# Sequence changes in a minibinder against a SnoaL-like protein

The target was a SnoaL-like domain-containing protein from Burkholderiaceae.

Target sequence: MTLDEFTALHEISQTKYRYLRAVDTQDWELLRSCFTDDASVWYNQGKFTAEGPDNIIARLKAWFLPVVYSSHIALQPEIELTGPDTAKGTWRLQDIVHFKGPVPDPVRNLTGGEEITGAGYYYDDYRCVNGQWKIARTGYVRLFEQIARRAGRGDVEVKGVDERGVIKAA

Starting binder: SKPELDKLLQKIVDAAEDGDKEAFKDALAEFKEALDEDDDDDDDDDFFKSAYRAAQFYMEFNFN

This is the structural model for those sequences.
Amino acid sequence: MTLDEFTALHEISQTKYRYLRAVDTQDWELLRSCFTDDASVWYNQGKFTAEGPDNIIARLKAWFLPVVYSSHIALQPEIELTGPDTAKGTWRLQDIVHFKGPVPDPVRNLTGGEEITGAGYYYDDYRCVNGQWKIARTGYVRLFEQIARRAGRGDVEVKGVDERGVIKAA
Amino acid sequence: SKPELDKLLQKIVDAAEDGDKEAFKDALAEFKEALDEDDDDDDDDDFFKSAYRAAQFYMEFNFN
């Protein structure tokens, strides 16, 4: 494996990490910068799809409107360089998401107050564009998930911390 | 149509990001009208119906 190939693997991983951070911080400009101009997504076994970065962002923004907190972690990448400017990656996925209202998700019937935890795999296609590795296609399948429905429970409290470190209620 | 719904969804999201109540209300009304005219019963249709519910919730808790 050459130094250039190691550098490509590193840069691909950095793009994936920025993508995940952008989702969890709802940084839509950063998220857009992670995609190629012709990118597509197929989330949740294909139940959430979008073609092109504008549509991807719009649909994700809509899904995240009622999201209070989220953490998406991808680990243990298996990245294959498939050409001088192309690659594929498989990542283990673990996530936790908290909601305070309904989301555009017809499968899960999310009405507010839920916590989703789950695990699965990302399957990504990457392309190098003007010296920058970007996501050309990303999607995931879930192996399992747990949905905790918290309406009426008094023994579980979800708290966030603002940019000043002040704890606030969700 | 699906392309129209995606454009209106973008308007809703942009208005939410800007904190613009009137733009949000207007975009949501247009989205509802376009959604009612779309008679397809596919996976995208279910997504857009769910998006309308989520946007209604957003308006009630952030602008009312």

All structures and effects of sequence changes described here were computed by prediction rather than measured.

1. The first step changed the binder's D to N at position 43 and F to W at position 57, both in helix 3. D43 had formed a salt bridge with target K47, and F57 had rested against target loop residues K100, G101 and P102. After these replacements, the binder was predicted to bind far tighter and became the reference, the design to build on. N43 had no stable contact, while W57 kept the loop and added target P66. The larger ring plausibly helped, though neither replacement was tested alone.

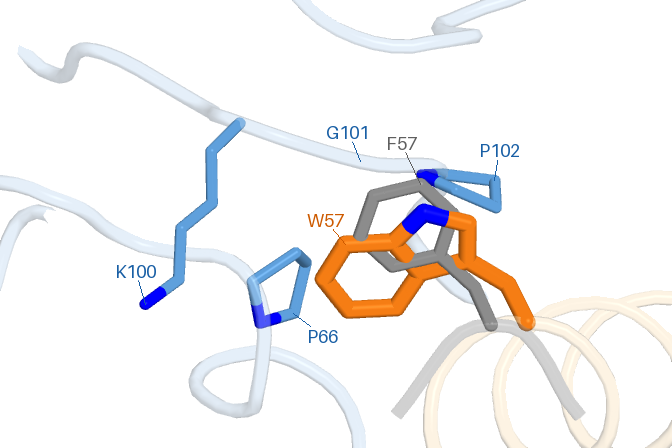
F to W at position 57, with the old side chain gray, the new one orange, and target P66 and K100–P102 blue. Here and below, any dashes link polar atoms that lie close in one sampled model; some don't hold up in repeat predictions, and the text doesn't count them.

2. Next came D to E at position 6, R to K at 53 and W to D at 57. D6, in helix 1, had touched target N55 and paired with R59; R53 had grazed target P102 and V103; W57 had spanned target P66 and K100–P102. The predicted effect was a far looser hold, so the reference stayed. No reliable bound arrangement emerged, possibly because a small, charged aspartate could not replace a ring against prolines.

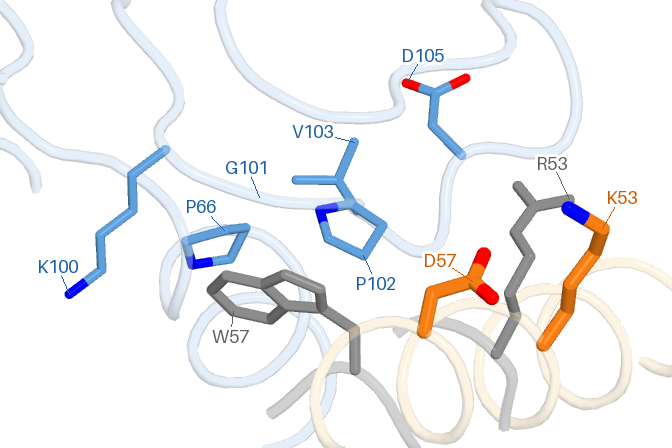
W to D at 57 and R to K at 53, with target P66, K100–V103 and D105.

3. This step combined E to D at position 17, F to E at 47 and A to W at 54. E17 had paired with target K61, F47 had contacted target F48, R59 and P104, and A54 had met target V103 and P104. Introducing these sharply lowered predicted binding, and none was kept. The binder could not be placed with confidence; lost aromatic contact at 47 or crowding at 54 may have been responsible.

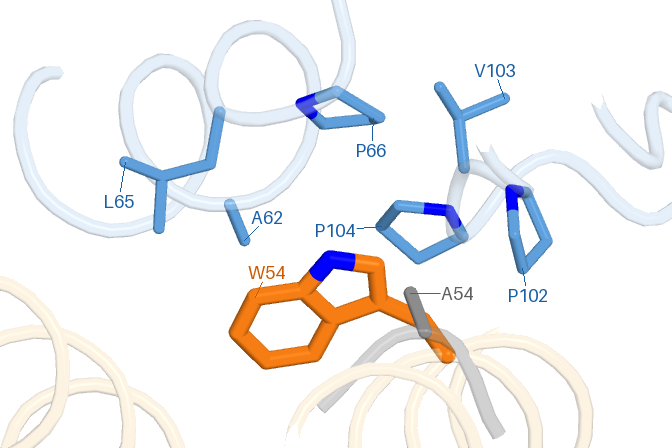
A to W at 54, with target A62, L65, P66 and P102–P104.

4. The replacements were Q to T at position 10 and S to G at 50, where the old residues had leaned on target A58 and P104, respectively. The pair boosted predicted affinity and entered the reference. Both smaller residues only brushed those partners, and binder A54 lost its loop contacts, so the contacts did not explain the gain.

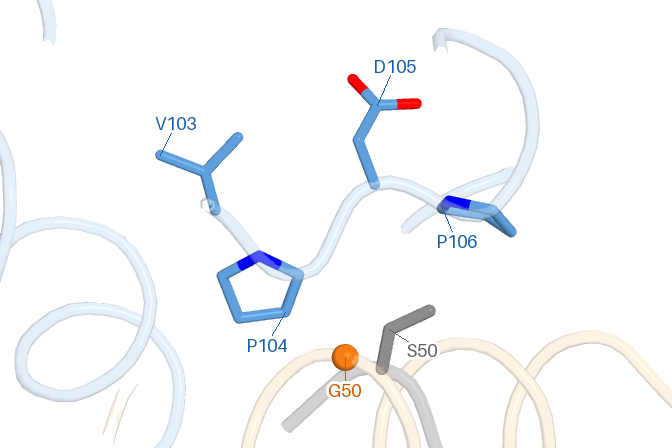
S to G at 50, with target V103–P106.

5. D to S at position 6 came with A to M at 55. D6 had engaged target N55 and R59, while A55 had skimmed target L65. This combination greatly impaired predicted binding and was dropped. M55 nestled against target A62 and L65, but the salt bridges from binder position 6 to target R59 and from binder E17 to target K61 disappeared. Those losses probably outweighed the added nonpolar contact.

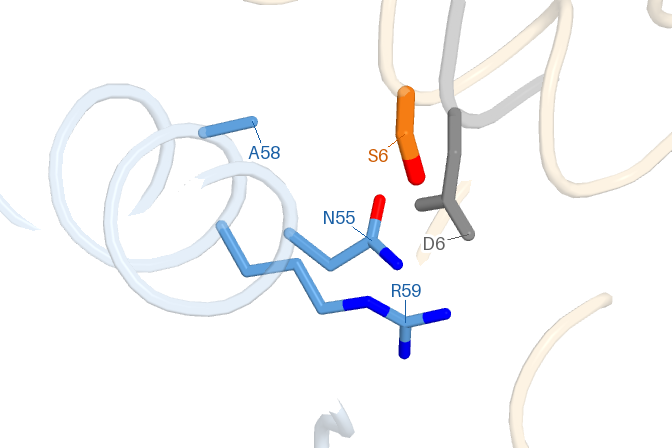
D to S at 6, with target N55, A58 and R59.

6. The binder was altered by D to L at position 6, a charge partner of target R59, and R to K at 53, which had grazed target P102. Its modelled grip was thereby loosened, and the reference stood. K53 stayed peripheral. L6 touched target N55 and A58 but offered R59 no charge, and binder L9 and V13 lost contacts, suggesting that D6 helped seat helix 1.

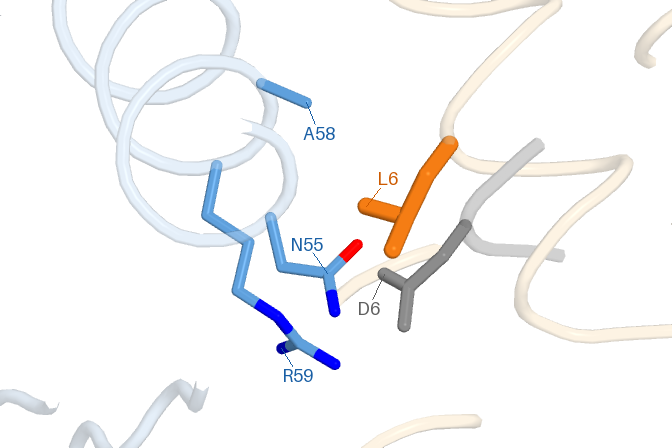
D to L at 6, with target N55, A58 and R59.

7. Next were K to L at position 11, which had no stable target contact, and W to F at 57, which had covered target P66 and K100–P102. After these, the binder was expected to bind far more loosely, and both were discarded. L11 made no lasting contact either, while F57 kept the loop but lost P66. This pointed to the value of tryptophan's reach, although a cost from L11 could not be excluded.

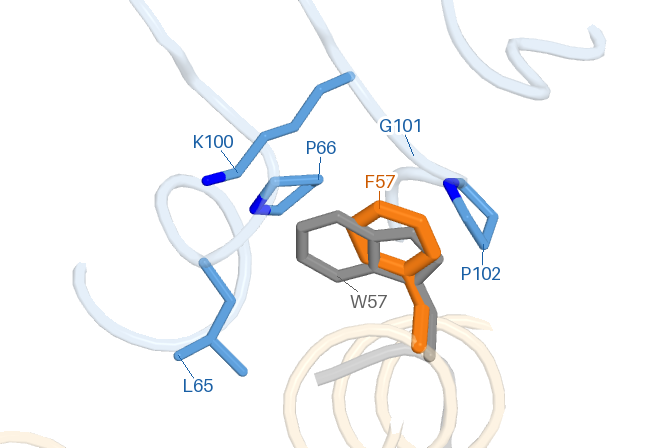
W to F at 57, with target L65, P66 and K100–P102.

8. The change was V to E at position 13 and D to N at 46. V13 had sat against target helix residues A58, K61 and A62, and D46 against target P106. The computed hold was much looser, leaving the reference unchanged. N46 kept P106. E13 hydrogen-bonded to the backbone of target A62, but binder D14 lost its salt bridge to target K61. Another carboxylate probably suited this alanine-lined patch poorly and competed for the lysine.

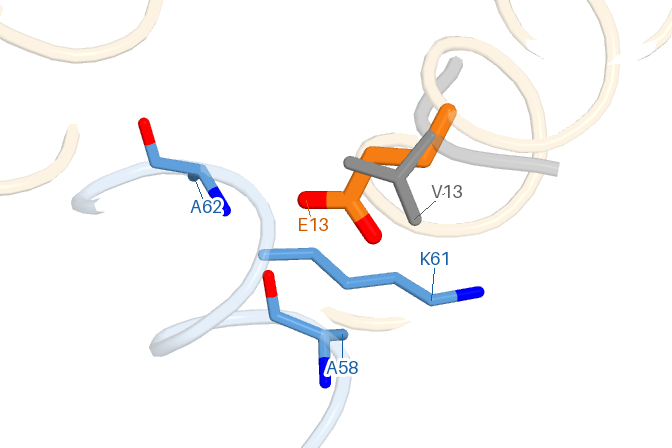
V to E at 13, with target A58, K61 and A62.

9. E to D at position 17 was paired with F to A at 47. E17 had bridged to target K61, and F47 had lain among target F48, R59 and P104. Introducing them lowered predicted binding steeply, so neither was retained. D17 scarcely reached K61, A47 made no stable contact, and binder D44 lost its salt bridge to R59. Removing the ring likely left a gap in the interface.

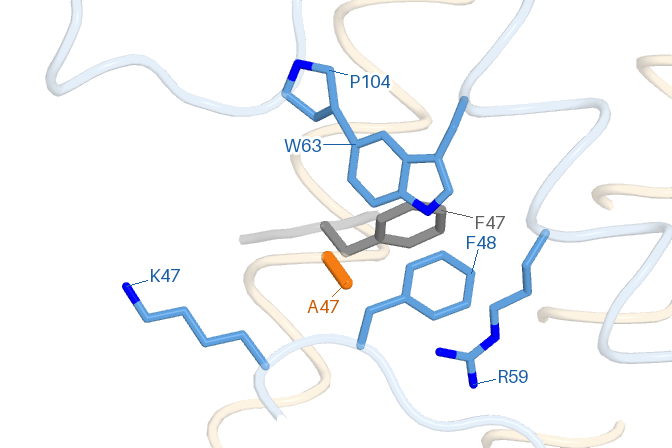
F to A at 47, with target K47, F48, R59, W63 and P104.

10. This step made A to T at position 23, D to E at 44 and D to K at 46. A23, in helix 2, had no steady partner; D44 had paired with target R59, and D46 had touched target P106. The replacements boosted modelled affinity and were carried forward. E44 kept the salt bridge and also lay against R59, perhaps thanks to its extra methylene. K46 retained P106, which binder N43 now touched too, while T23 remained uninvolved. No replacement could be credited individually.

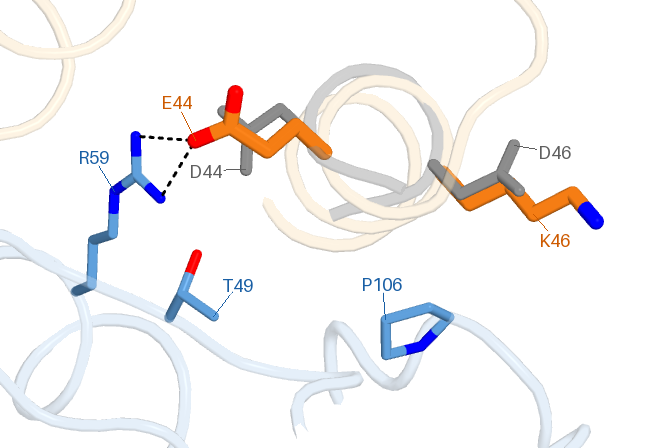
D to E at 44 and D to K at 46, with target T49, R59 and P106.

11. V to P at position 13 came with N to V at 43. V13 had contacted target A58, K61 and A62, and N43 target P106. The pair severely impaired predicted binding and was dropped. V43 kept P106, but P13 retained only K61, and binder E17 lost its salt bridge. Proline, lacking a backbone amide hydrogen, probably distorted helix 1.

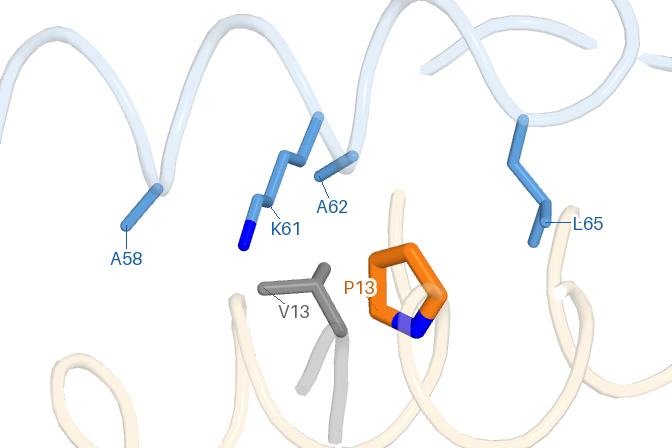
V to P at 13, with target A58, K61, A62 and L65.

12. The binder was altered by A to F at position 16, A to V at 51 and R to Q at 53. A51 had rested on target P104, while A16 and R53 had brushed target L65 and P102, respectively. Its predicted grip was loosened, so the reference stayed. F16 now pressed on target L65 and V51 added target A62, but binder Y58 and L9 lost those same partners. The added bulk seemingly displaced existing contacts.

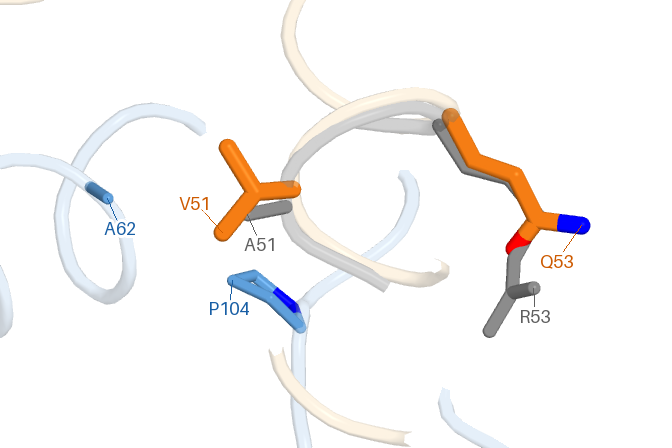
A to V at 51 and R to Q at 53, with target A62 and P104.

13. Next came E to D at position 17, which had paired with target K61, and Y to F at 58, which had leaned on target L65. Afterwards the binder was predicted to bind about as before, and the reference was kept. Both contacts survived, suggesting that a shorter acid could serve and that the tyrosine hydroxyl was dispensable. This made losing F47 the likelier culprit in step 9.

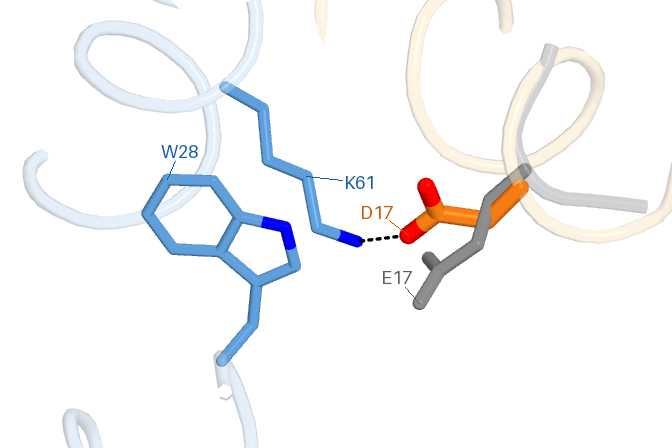
E to D at 17, with target W28 and K61.

14. The change was D to G at position 40, in a binder loop, and F to E at 61, in helix 3; neither had steadily touched the target. The computed hold was tighter, and this became the reference. Neither new residue made stable contact, while binder D6 regained target N55 and binder A51 lost target P104. These shifts offered no clear explanation.

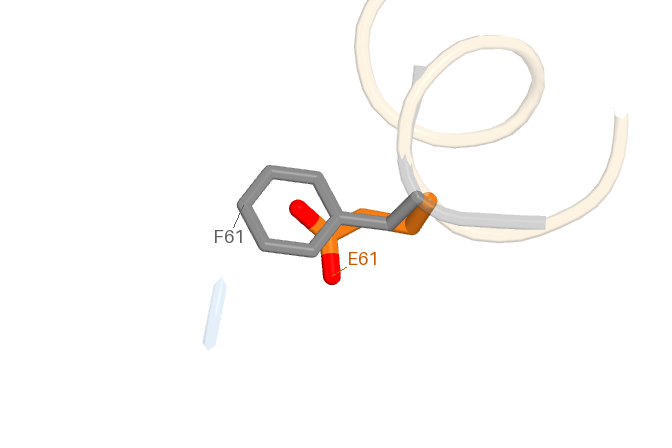
F to E at 61, with no target residue near enough to draw.

15. This step combined E to A at position 44, K to A at 46 and A to G at 55. E44 had paired with target R59, K46 had met target P106, and A55 had skimmed target L65. Introducing them lowered predicted binding, and none was kept. A46 still reached P106, but A44 and G55 had no lasting contacts. The missing salt bridge was a likely cause, and glycine may also have weakened the helix.

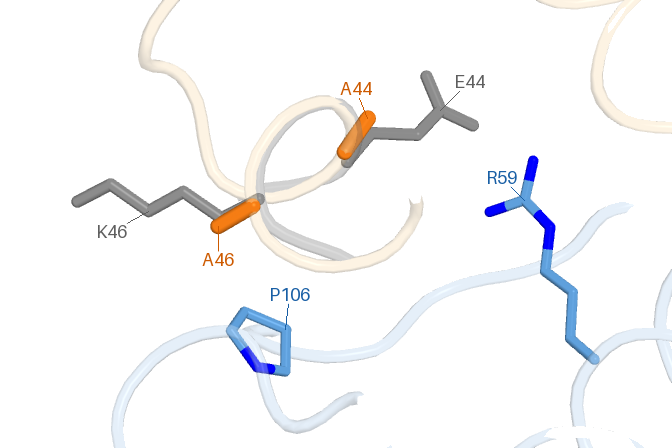
E to A at 44 and K to A at 46, with target R59 and P106.

16. The replacements were V to F at position 13, which had faced target A58, K61 and A62, and N to F at 43, which had touched target P106. They heavily compromised predicted affinity and were rejected. F13 traded target A58 for L65, F43 added target K47 and V107, and binder L9 lost target R59. Despite the new contacts, a ring at 13 may have been too bulky for the helices to sit closely.

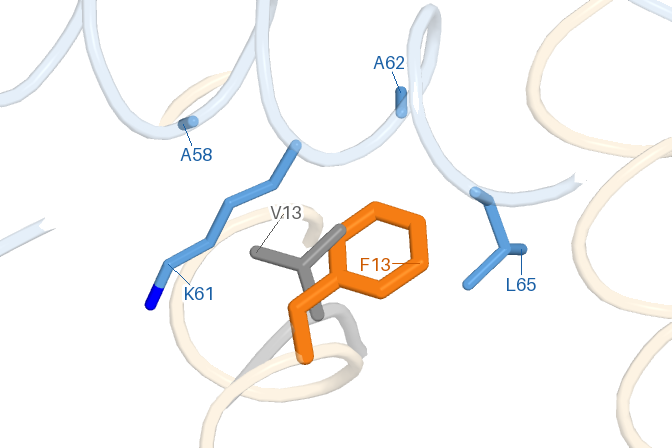
V to F at 13, with target A58, K61, A62 and L65.

17. D to W at position 6 came with D to I at 14; the aspartates had formed salt bridges with target R59 and K61, respectively. The pair greatly impaired predicted binding, and the reference stood. W6 lay across target N55, A58 and R59, while I14 hardly reached K61. Nonpolar surface apparently could not make up for the lost charge pairing.

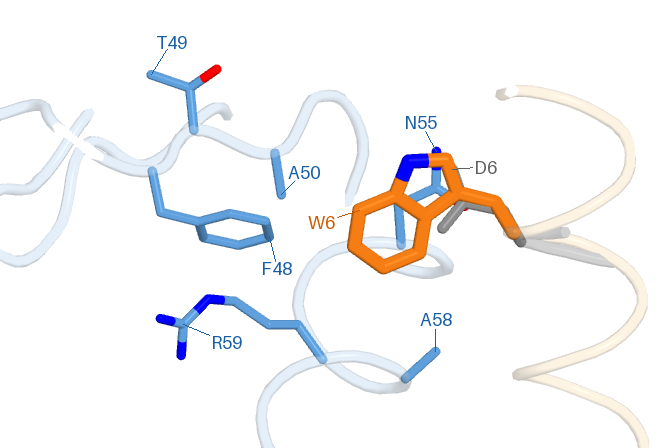
D to W at 6, with target F48–A50, N55, A58 and R59.

The best design was the reference from step 14, which also carried the replacements from steps 1, 4 and 10. It had a confidently modelled interface and was predicted to bind far better than the starting binder.

Final binder: SKPELDKLLTKIVDAAEDGDKETFKDALAEFKEALDEDDGDDNEDKFFKGAYRAAQWYMEENFN

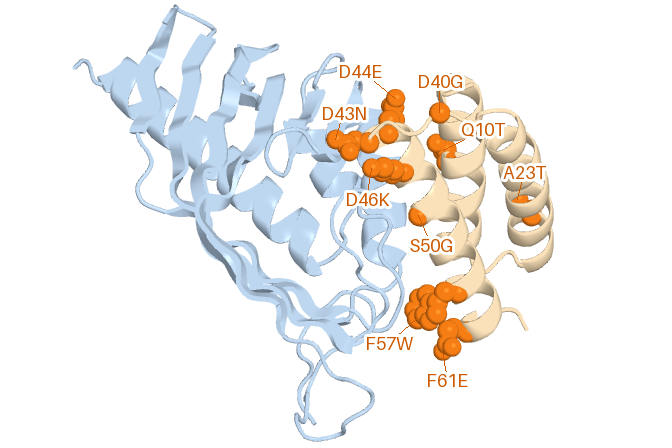
The final complex, with the target pale blue, the binder pale orange and side chains differing from the start as orange spheres.

Although replacements always came in groups, the predictions favored a consistent pattern. The target's basic helix residues called for acids: binder D6 and E44 for target R59, and binder D14 and either E or D at 17 for target K61. Compact nonpolar contact suited the surface around target A58 and A62, supplied by binder L9 and V13.

The predictions also favored aromatic rings on helix 3: F47 against target F48, R59 and P104, W57 across target P66 and K100–P102, and Y or F at 58 against target L65. They argued against removing the acids at 6, 14 or 44, shrinking the rings at 47 or 57, putting an acid, proline or a large ring at 13, and adding bulk at 16 and 51 together.